Refining an antibody against a Nonomuraea acyl carrier protein

The surface that this antibody Fv covers on the Nonomuraea acyl carrier protein is built from helices and their adjoining loops. It mixes exposed hydrophobic side chains with arginines and aspartates. Nothing here is measured experimentally; all structures and binding effects are computational predictions.

Target: MDELTTAVRAAWEQSLNVSVGDDADFFRLGGDSMKAITICAKVEESCQVRPRLRVLFDNPRFDAYVNAVSEIVREKRP

Starting antibody: VH: EVKLEESGGGLVQPGGSMKLSCAASGFQFSQLAYDWVRQSPEKGLEWVAEIEDKAFNYAIHYAESVKGRFTVSRDDSKSSVYLQMNSLRAEDTGIYYCSGFVMPYWGQGTLVTVSA VL: QVVLTQSPGIMSASPGEKVTITCSASSSIKHVYWFQQKPGTSPKLWIYSTSRLMSGVPARFRGSGSGTSYSLTISRMEAEDAATYYCQQYVGGRATFGGGTKLEIK

Predicted structure:
């Protein structure tokens, strides 16, 4: 979803303080556990579901993370 | 930065009980899932249990080898995780670590020895 | 339940040798994590998401694999690399570890 992708990119850019492309890797951009927690909170604010922190560690590439979050949102909204 | 410290280990007889504690500092404890992992020379690292945070209703999972004997819990107001171990067996002997697997933080471990 | 089988269980390598440690899964998994442990210390996350090095891990380390077959490679063994290495996977709220590979320096 374009709206979901936009919200998640904003969460990453705000937490990492850098521009984030589709192929960006969270940890290569200077991400750490604290920034990951911030991202999860911002995604919850925007998408009304809280992804587990493990989702980011398993999907550190931006496009993969967006896809994982999209699946979580679909499961919560029948 | 999260730091984890395990305590409560010691010597216990087979069939006995023991409660381990894991205290966290330097971070928002309540936003993490926590795992107990034990280590022995015979089996290496063995996952024991996980407790999720409030956002996931504190869901709990146990390894089959400890299910029904061990109970994991947490107290977010004290930044602590607990492992209640009952009906202990010699095979439960090992170093018990508290860890968040999605984070690179492990405690130093606490030794549990189950011996007559 | 997924079983991880590491090979070899123990090995020695001389400085400068290439080292390969394998981790085989009983069914297809998406990623493995690798932990390094030195005697008297707790395990450290070394490689995450199959191939990504944790901060501070020397570039001589490489992780690779997919499906049921994963490996950790050290291009040139150094004395400080002597340790026990564990692979780990996570699915459905449950983790499993491989049996470990003890790597010794000759």
């Amino acid at each position: 979803m374009d709206e979901l992708t936009t919200a998640v990119r904003a969460a990453w850019e705000q937490s990492l303080n850098v521009s984030v492309g589709d192929d960006a890797d969270f940890f290569r951009l200077g991400g750490d556990s604290m920034k990951a927690i911030t991202i999860c909170a911002k995604v919850e604010e925007s998408c009304q579901v809280r992804p587990r922190l493990r989702v980011l560690f398993d999907n550190p590439r931006f496009d993969a993370y967006v896809n994982a979050v999209s699946e979580i949102v679909r499961e919560k909204r029948p | 930065e999260v730091k984890l410290e395990e305590s409560g280990g010691g010597l216990v007889q087979p069939g006995g009980s023991m409660k381990l504690s894991c205290a966290a500092s330097g971070f928002q404890f309540s936003q993490l899932a926590y795992d107990w992992v034990r280590q022995s020379p015979e089996k290496g690292l063995e996952w024991v249990a996980e407790i999720e945070d409030k956002a996931f209703n504190y869901a709990i999972h146990y390894a089959e080898s400890v299910k029904g004997r061990f109970t994991v819990s947490r107290d977010d107001s004290k930044s602590s995780v607990y492992l209640q171990m009952n009906s202990l067996r010699a095979e439960d002997t090992g170093i018990y670590y508290c860890s968040g697997f999605v984070m690179p933080y492990w405690g130093q471990g606490t030794l549990v020895t189950v011996s007559a | 339940q997924v079983v991880l089988t590491q090979s070899p269980g123990i090995m020695s390598a001389s400085p400068g040798e290439k080292v390969t440690i394998t981790c085989s899964a009983s069914s297809s998994i998406k990623h493995v994590y690798w932990f390094q442990q030195k005697p008297g210390t707790s395990p450290k996350l070394w490689i995450y998401s199959t191939s990504r090095l944790m901060s501070g891990v020397p570039a001589r380390f490489r992780g690779s694999g997919s499906g049921t077959s994963y490996s950790l490679t050290i291009s040139r063994m150094e004395a400080e690399d002597a340790a026990t290495y564990y692979c780990q996977q996570y699915v459905g709220g449950r983790a499993t570890f491989g049996g470990g590979t003890k790597l010794e320096i000759k």

Antibody residues are marked HC (heavy chain) or LC (light chain) and numbered sequentially along each chain; unmarked residues belong to the target. Each variant is made from, and compared with, the best design so far, called the baseline.

The first variant changes HC leucine 32 to phenylalanine, HC phenylalanine 56 to methionine and HC tyrosine 105 to alanine. The original residues touch Ile37, Arg52 and, marginally, Ser33, respectively. The variant is predicted to bind more loosely and is dropped. Its placement on the target is uncertain, so contacts cannot explain the loss.

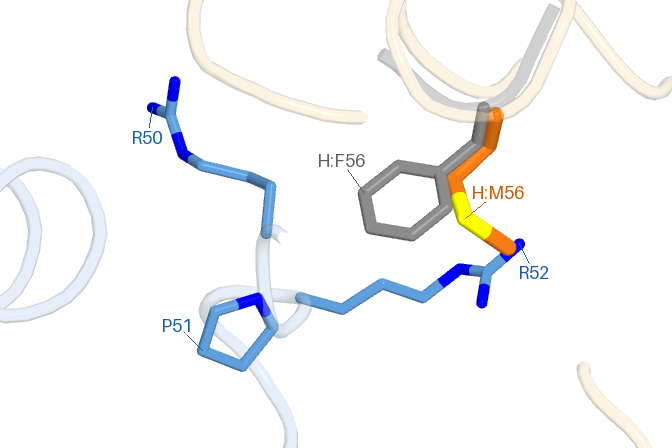
HC phenylalanine 56 (gray) to methionine (orange), overlaid on the earlier pose beside target Arg50, Pro51 and Arg52 (blue). These views use one predicted model apiece and draw its polar contacts as dashes; the text follows the consensus of the predictions, so the two can differ.

Changing HC glutamine 31 to glutamate alters a residue resting against Ile37. This is expected to leave binding as it is, and the baseline stays. Glutamate keeps that contact and forms a salt bridge with Arg50, perhaps gaining only enough to repay the cost of stripping water from the charges.

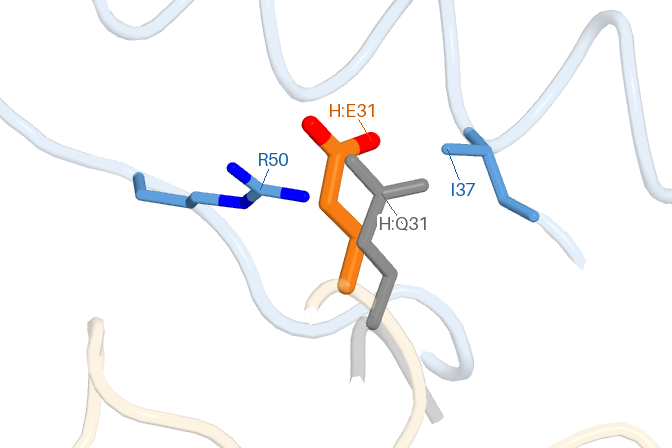
HC glutamine 31 to glutamate, with target Ile37 and Arg50.

The next change is LC arginine 52 to tyrosine. The arginine pairs with Asp25 and lies against Pro60, but also sits near the positive Arg28. Modelled association seems to improve, and this becomes the baseline. Tyrosine lies against Asp25 and Pro60, while LC Tyr33 gains a hydrogen bond to the Asp58 backbone. Relief of charge repulsion, with packing preserved, probably outweighs the lost salt bridge.

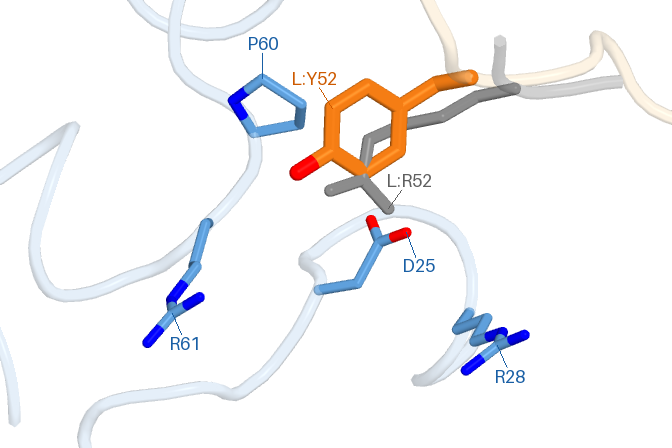
LC arginine 52 to tyrosine, with target Asp25, Arg28 and Pro60.

Changing LC alanine 95 to tyrosine enlarges a CDR-L3 residue that has no stable target contact. The variant matches the baseline in prediction and is set aside. Tyrosine reaches Arg54, but LC Ser49 leaves Pro60 and LC Tyr52 leaves Asp25, so gains and losses may cancel.

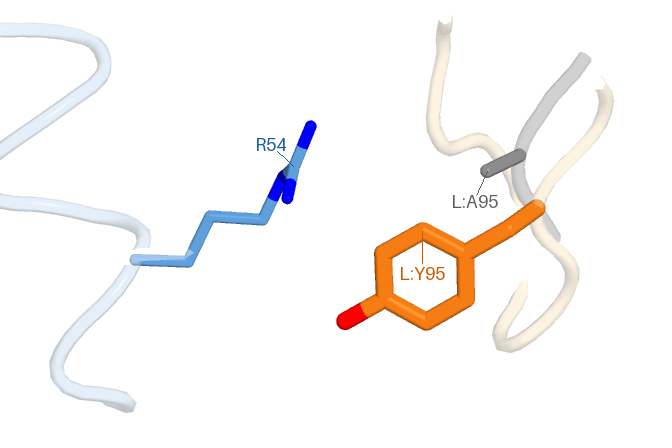
LC alanine 95 to tyrosine, with target Arg54.

In CDR-H3, HC phenylalanine 101 to leucine replaces a ring that grazes Arg54. No effect on affinity is expected, and phenylalanine stays. Leucine makes no lasting contact, suggesting that the ring contributes little in this pose.

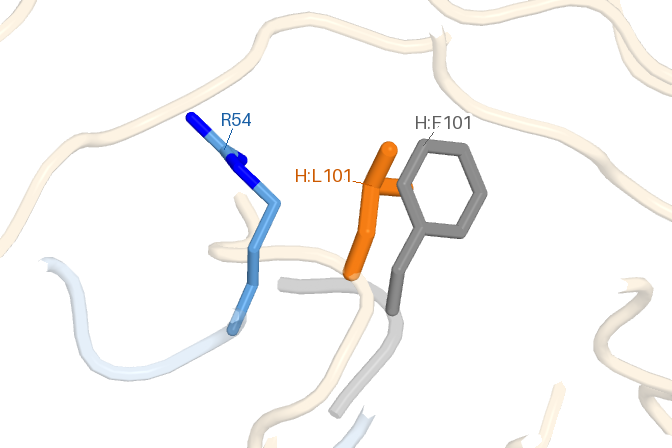
HC phenylalanine 101 to leucine, with target Arg54.

Another variant pairs HC phenylalanine 56 to methionine with LC serine 49 to glycine. In the baseline, the phenylalanine touches Arg50 and Arg52, while the serine touches Asp58 and Pro60 and hydrogen-bonds to the Asp58 backbone. Predicted binding is looser, and neither change is kept. Methionine retains only Arg52, glycine merely brushes Phe57 and Asp58, and LC Tyr33 also loses its bond to the Asp58 backbone. Either change could be responsible.

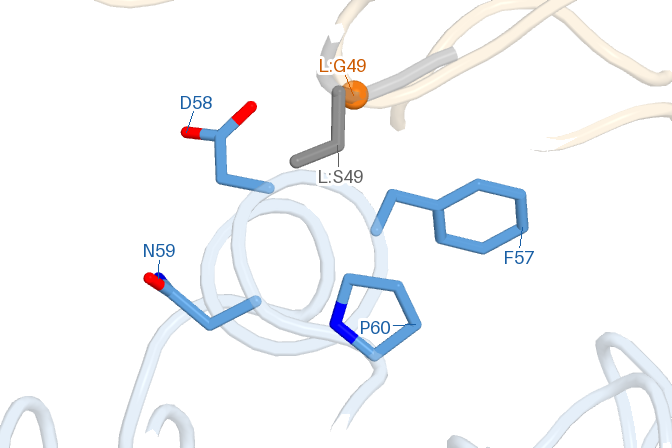
LC serine 49 to glycine, with target Phe57, Asp58 and Pro60.

Next, HC phenylalanine 56 to histidine accompanies HC phenylalanine 101 to tryptophan. The first ring lies along Arg50 and Arg52, and the second skims Arg54. Together the changes are predicted to strengthen binding, and both enter the baseline. Histidine stays against Arg52 and hydrogen-bonds to the Arg50 backbone, while tryptophan settles against Arg54. Aromatic faces suit arginine's flat, charged end, so either that packing or the new bond may help.

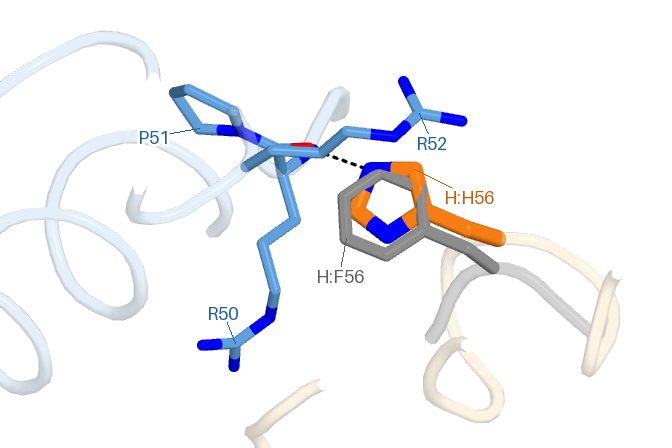
HC phenylalanine 56 to histidine, with target Arg50, Pro51 and Arg52.

HC glutamine 31 to glutamate recurs, with the glutamine now touching Ile37 and hydrogen-bonding to Arg50. Computed association seems to hold, and the baseline stays. Glutamate touches both residues without bonding to Arg50, which suggests that the hydrogen bond is worth little.

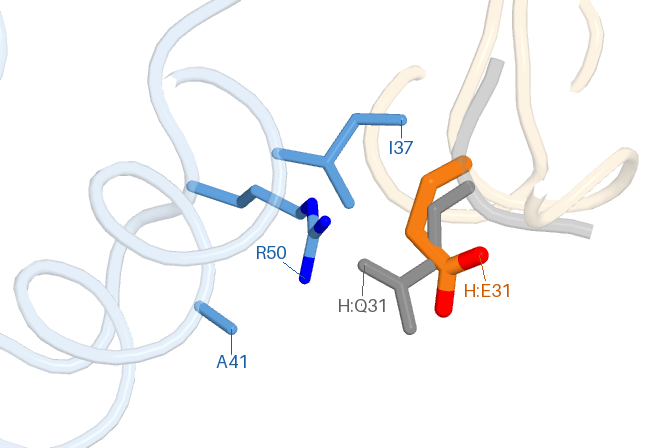
HC glutamine 31 to glutamate, with target Ile37, Ala41 and Arg50.

Changing HC histidine 56 to glutamine replaces the ring that meets Arg52 and bonds to the Arg50 backbone. This variant is predicted to underperform the baseline and is discarded. Glutamine preserves both interactions, so local contacts do not explain the result. Its flexibility may be costly, or the pose may shift, since LC Ser49 loses Asp58 and LC Tyr48 loses Pro60, although other hydrogen bonds form.

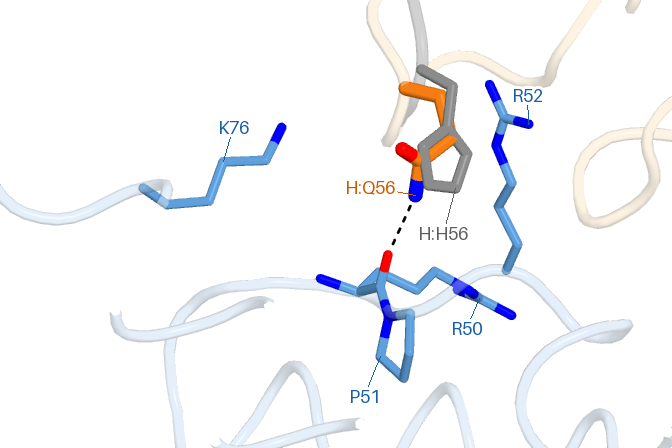
HC histidine 56 to glutamine, with target Arg50, Pro51 and Arg52.

The following variant combines HC glutamine 31 to glutamate, HC alanine 55 to serine and LC tyrosine 90 to glutamate. The glutamine touches Ile37 and Arg50, the alanine Arg50, and the tyrosine Arg54. The expected effect on affinity is negligible, and none is retained. Serine still meets Arg50, while salt bridges join HC Glu31 to Arg50 and LC Glu90 to Arg52 and Arg54. Added charge pairs apparently bring no net gain here, perhaps because water competes for them.

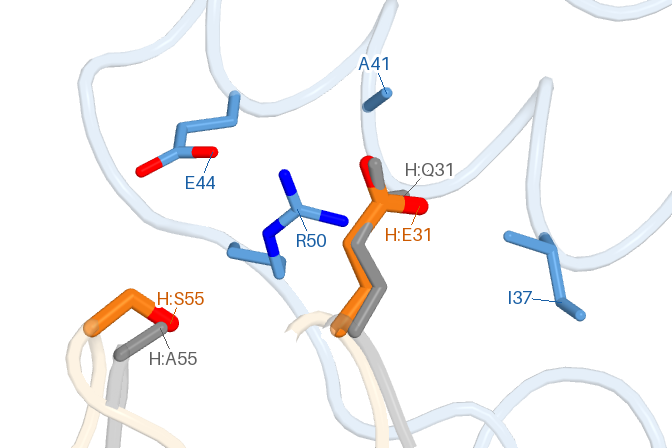
HC glutamine 31 to glutamate and HC alanine 55 to serine, with target Ile37, Glu44 and Arg50.

Next come HC phenylalanine 27 to isoleucine, LC histidine 31 to arginine and LC tyrosine 33 to arginine. The phenylalanine touches Met34 and the histidine Asp58, while the tyrosine meets Phe57 and hydrogen-bonds to Asp58. Modelled association seems to deteriorate, so the baseline stands. Both arginines form salt bridges with Asp58, but isoleucine loses Met34, LC Arg33 loses Phe57, and HC Trp101 leaves Arg54. The new charge pairs probably fail to replace the aromatic packing.

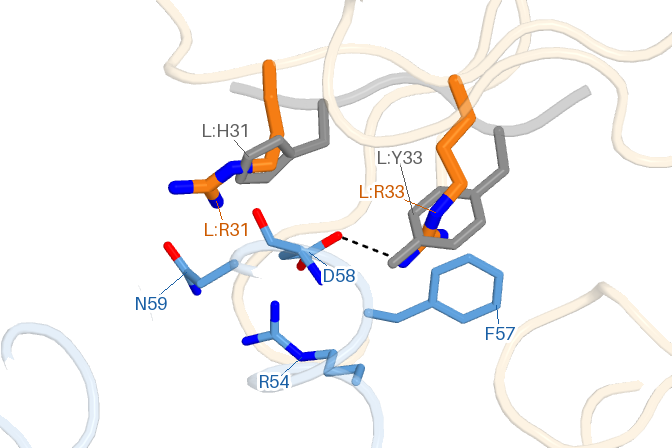
LC tyrosine 33 and LC histidine 31 to arginine, with target Arg54, Phe57 and Asp58.

A further variant changes HC leucine 32 to isoleucine, LC histidine 31 to tyrosine and LC serine 55 to tyrosine. The leucine touches Ile37, the histidine Asp58, and the serine nothing consistently. The set leaves predicted binding as it is and is not adopted. Those contacts persist and LC Tyr31 adds a hydrogen bond to Asn59, while LC Tyr55 finds no partner. Largely conserved packing may explain the tolerance.

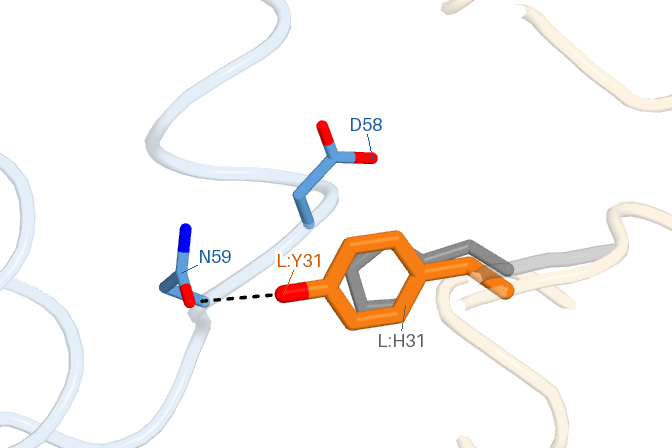
LC histidine 31 to tyrosine, with target Asp58 and Asn59.

HC tryptophan 101 to phenylalanine is then combined with LC tyrosine 90 to histidine, LC glycine 93 to asparagine and LC alanine 95 to tyrosine. The outgoing tryptophan and tyrosine lie against Arg54; the glycine and alanine lack stable contacts. The variant is computed to outperform the baseline and replaces it. HC Phe101 loses hold of the target, but LC His90 touches Arg54 and hydrogen-bonds to Asp58. LC Asn93, LC Tyr95 and the LC Gly92 backbone all hydrogen-bond to Arg54. Arginine can donate bonds in several directions, so this network plausibly explains the gain, though no single change can be credited.

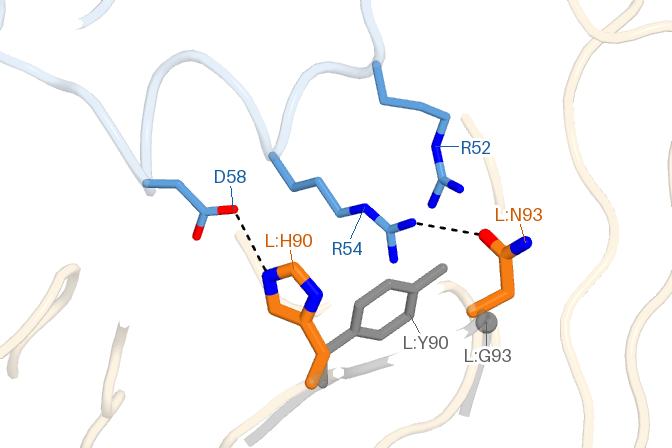
LC tyrosine 90 to histidine and LC glycine 93 to asparagine, with target Arg52, Arg54 and Asp58.

Another variant joins HC leucine 32 to isoleucine with LC glycine 92 to aspartate. The leucine touches Ile37 and Leu53, and the glycine backbone bonds to Arg54. The pair is predicted to match the baseline and is set aside. Isoleucine keeps only Ile37, and aspartate finds no partner. Gains elsewhere, including a bond from the HC Val102 backbone to Ser33, may compensate.

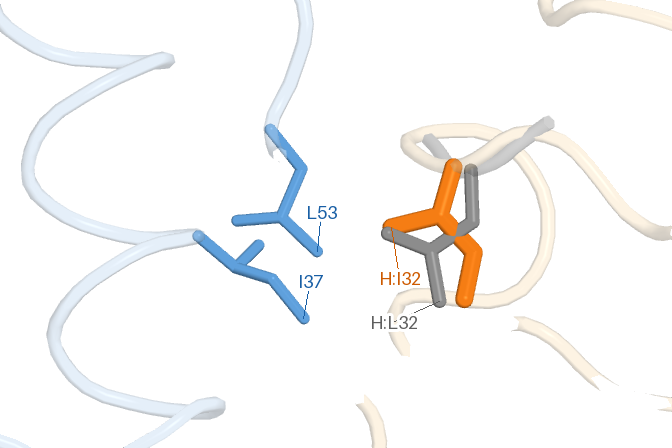
HC leucine 32 to isoleucine, with target Ile37 and Leu53.

HC glutamine 31 to glutamate now comes with HC proline 104 to serine and LC valine 32 to methionine. The glutamine bonds to Arg50, the proline grazes Ser33, and the valine has no stable target contact. The predicted effect on affinity is beneficial, and all three are carried forward. Glutamate pairs with Arg50 and touches Ile37, serine meets Phe57, and methionine stays off the target. HC Phe101 now rests against Asp32, Ala36 and Phe57. Because glutamate alone is neutral in earlier baselines, a resettling of CDR-H3 is a plausible cause, but the changes are not separated here.

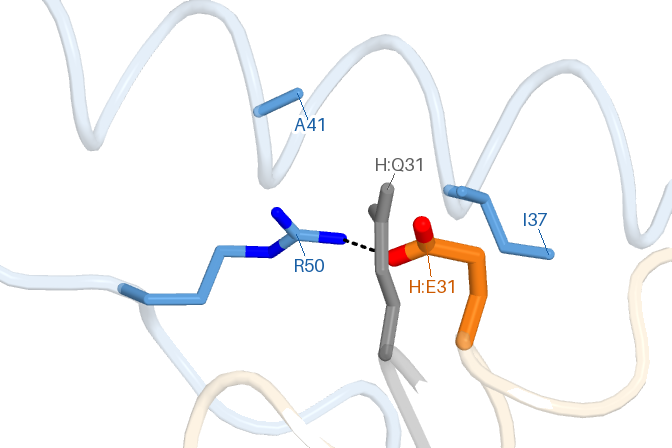
HC glutamine 31 to glutamate, with target Ile37, Ala41 and Arg50.

Changing LC valine 91 to serine alters a residue without lasting target contact. The variant is expected to bind much like the baseline, which stays. Serine likewise finds no partner, probably explaining the indifference.

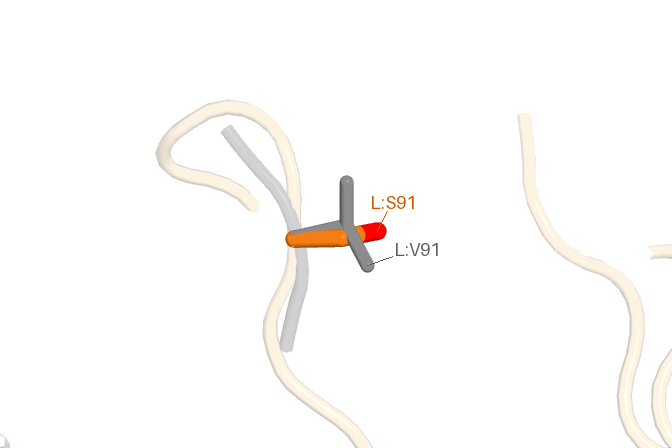
LC valine 91 to serine, with no target residue close enough to draw.

The best design carries HC Glu31, HC His56 and HC Ser104, together with LC Met32, LC Tyr52, LC His90, LC Asn93 and LC Tyr95. It is predicted to bind far better than the starting antibody, with a confidently modelled interface.

Final antibody: VH: EVKLEESGGGLVQPGGSMKLSCAASGFQFSELAYDWVRQSPEKGLEWVAEIEDKAHNYAIHYAESVKGRFTVSRDDSKSSVYLQMNSLRAEDTGIYYCSGFVMSYWGQGTLVTVSA VL: QVVLTQSPGIMSASPGEKVTITCSASSSIKHMYWFQQKPGTSPKLWIYSTSYLMSGVPARFRGSGSGTSYSLTISRMEAEDAATYYCQQHVGNRYTFGGGTKLEIK

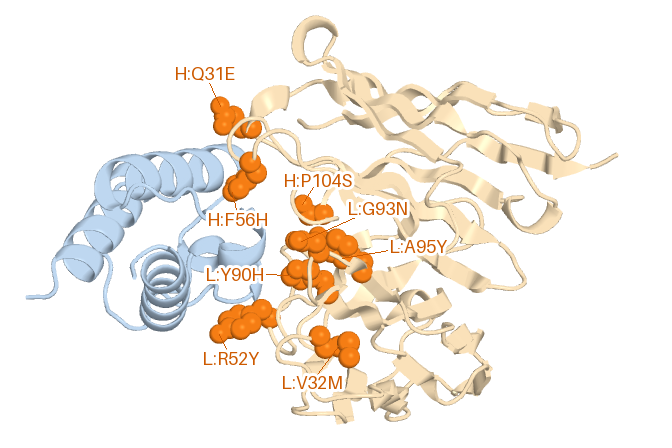
The final complex, with the target pale blue, the antibody pale orange and side chains that differ from the start as orange spheres.

For this target, the predictions favor hydrophobic cover over Leu53 and Phe57, supplied by HC Phe101 and HC Val102, and an aliphatic residue at HC 32 against Ile37. Around that core they favor hydrogen bonding combined with packing: histidine at HC 56 beside Arg50 and Arg52, neutral polar CDR-L3 residues around Arg54, and LC Tyr33 and LC Ser49 at Asp58. Tyrosine is preferred to arginine at LC 52, near Pro60 and Arg28.

The original salt bridges from HC Glu50 to Arg54 and HC Glu52 to Arg52 persist, but adding more brings no dependable predicted gain. The predictions argue against glutamine at HC 56, and against combinations that put methionine there, remove the LC Ser49 side chain or trade the rings beside Asp58 for arginines.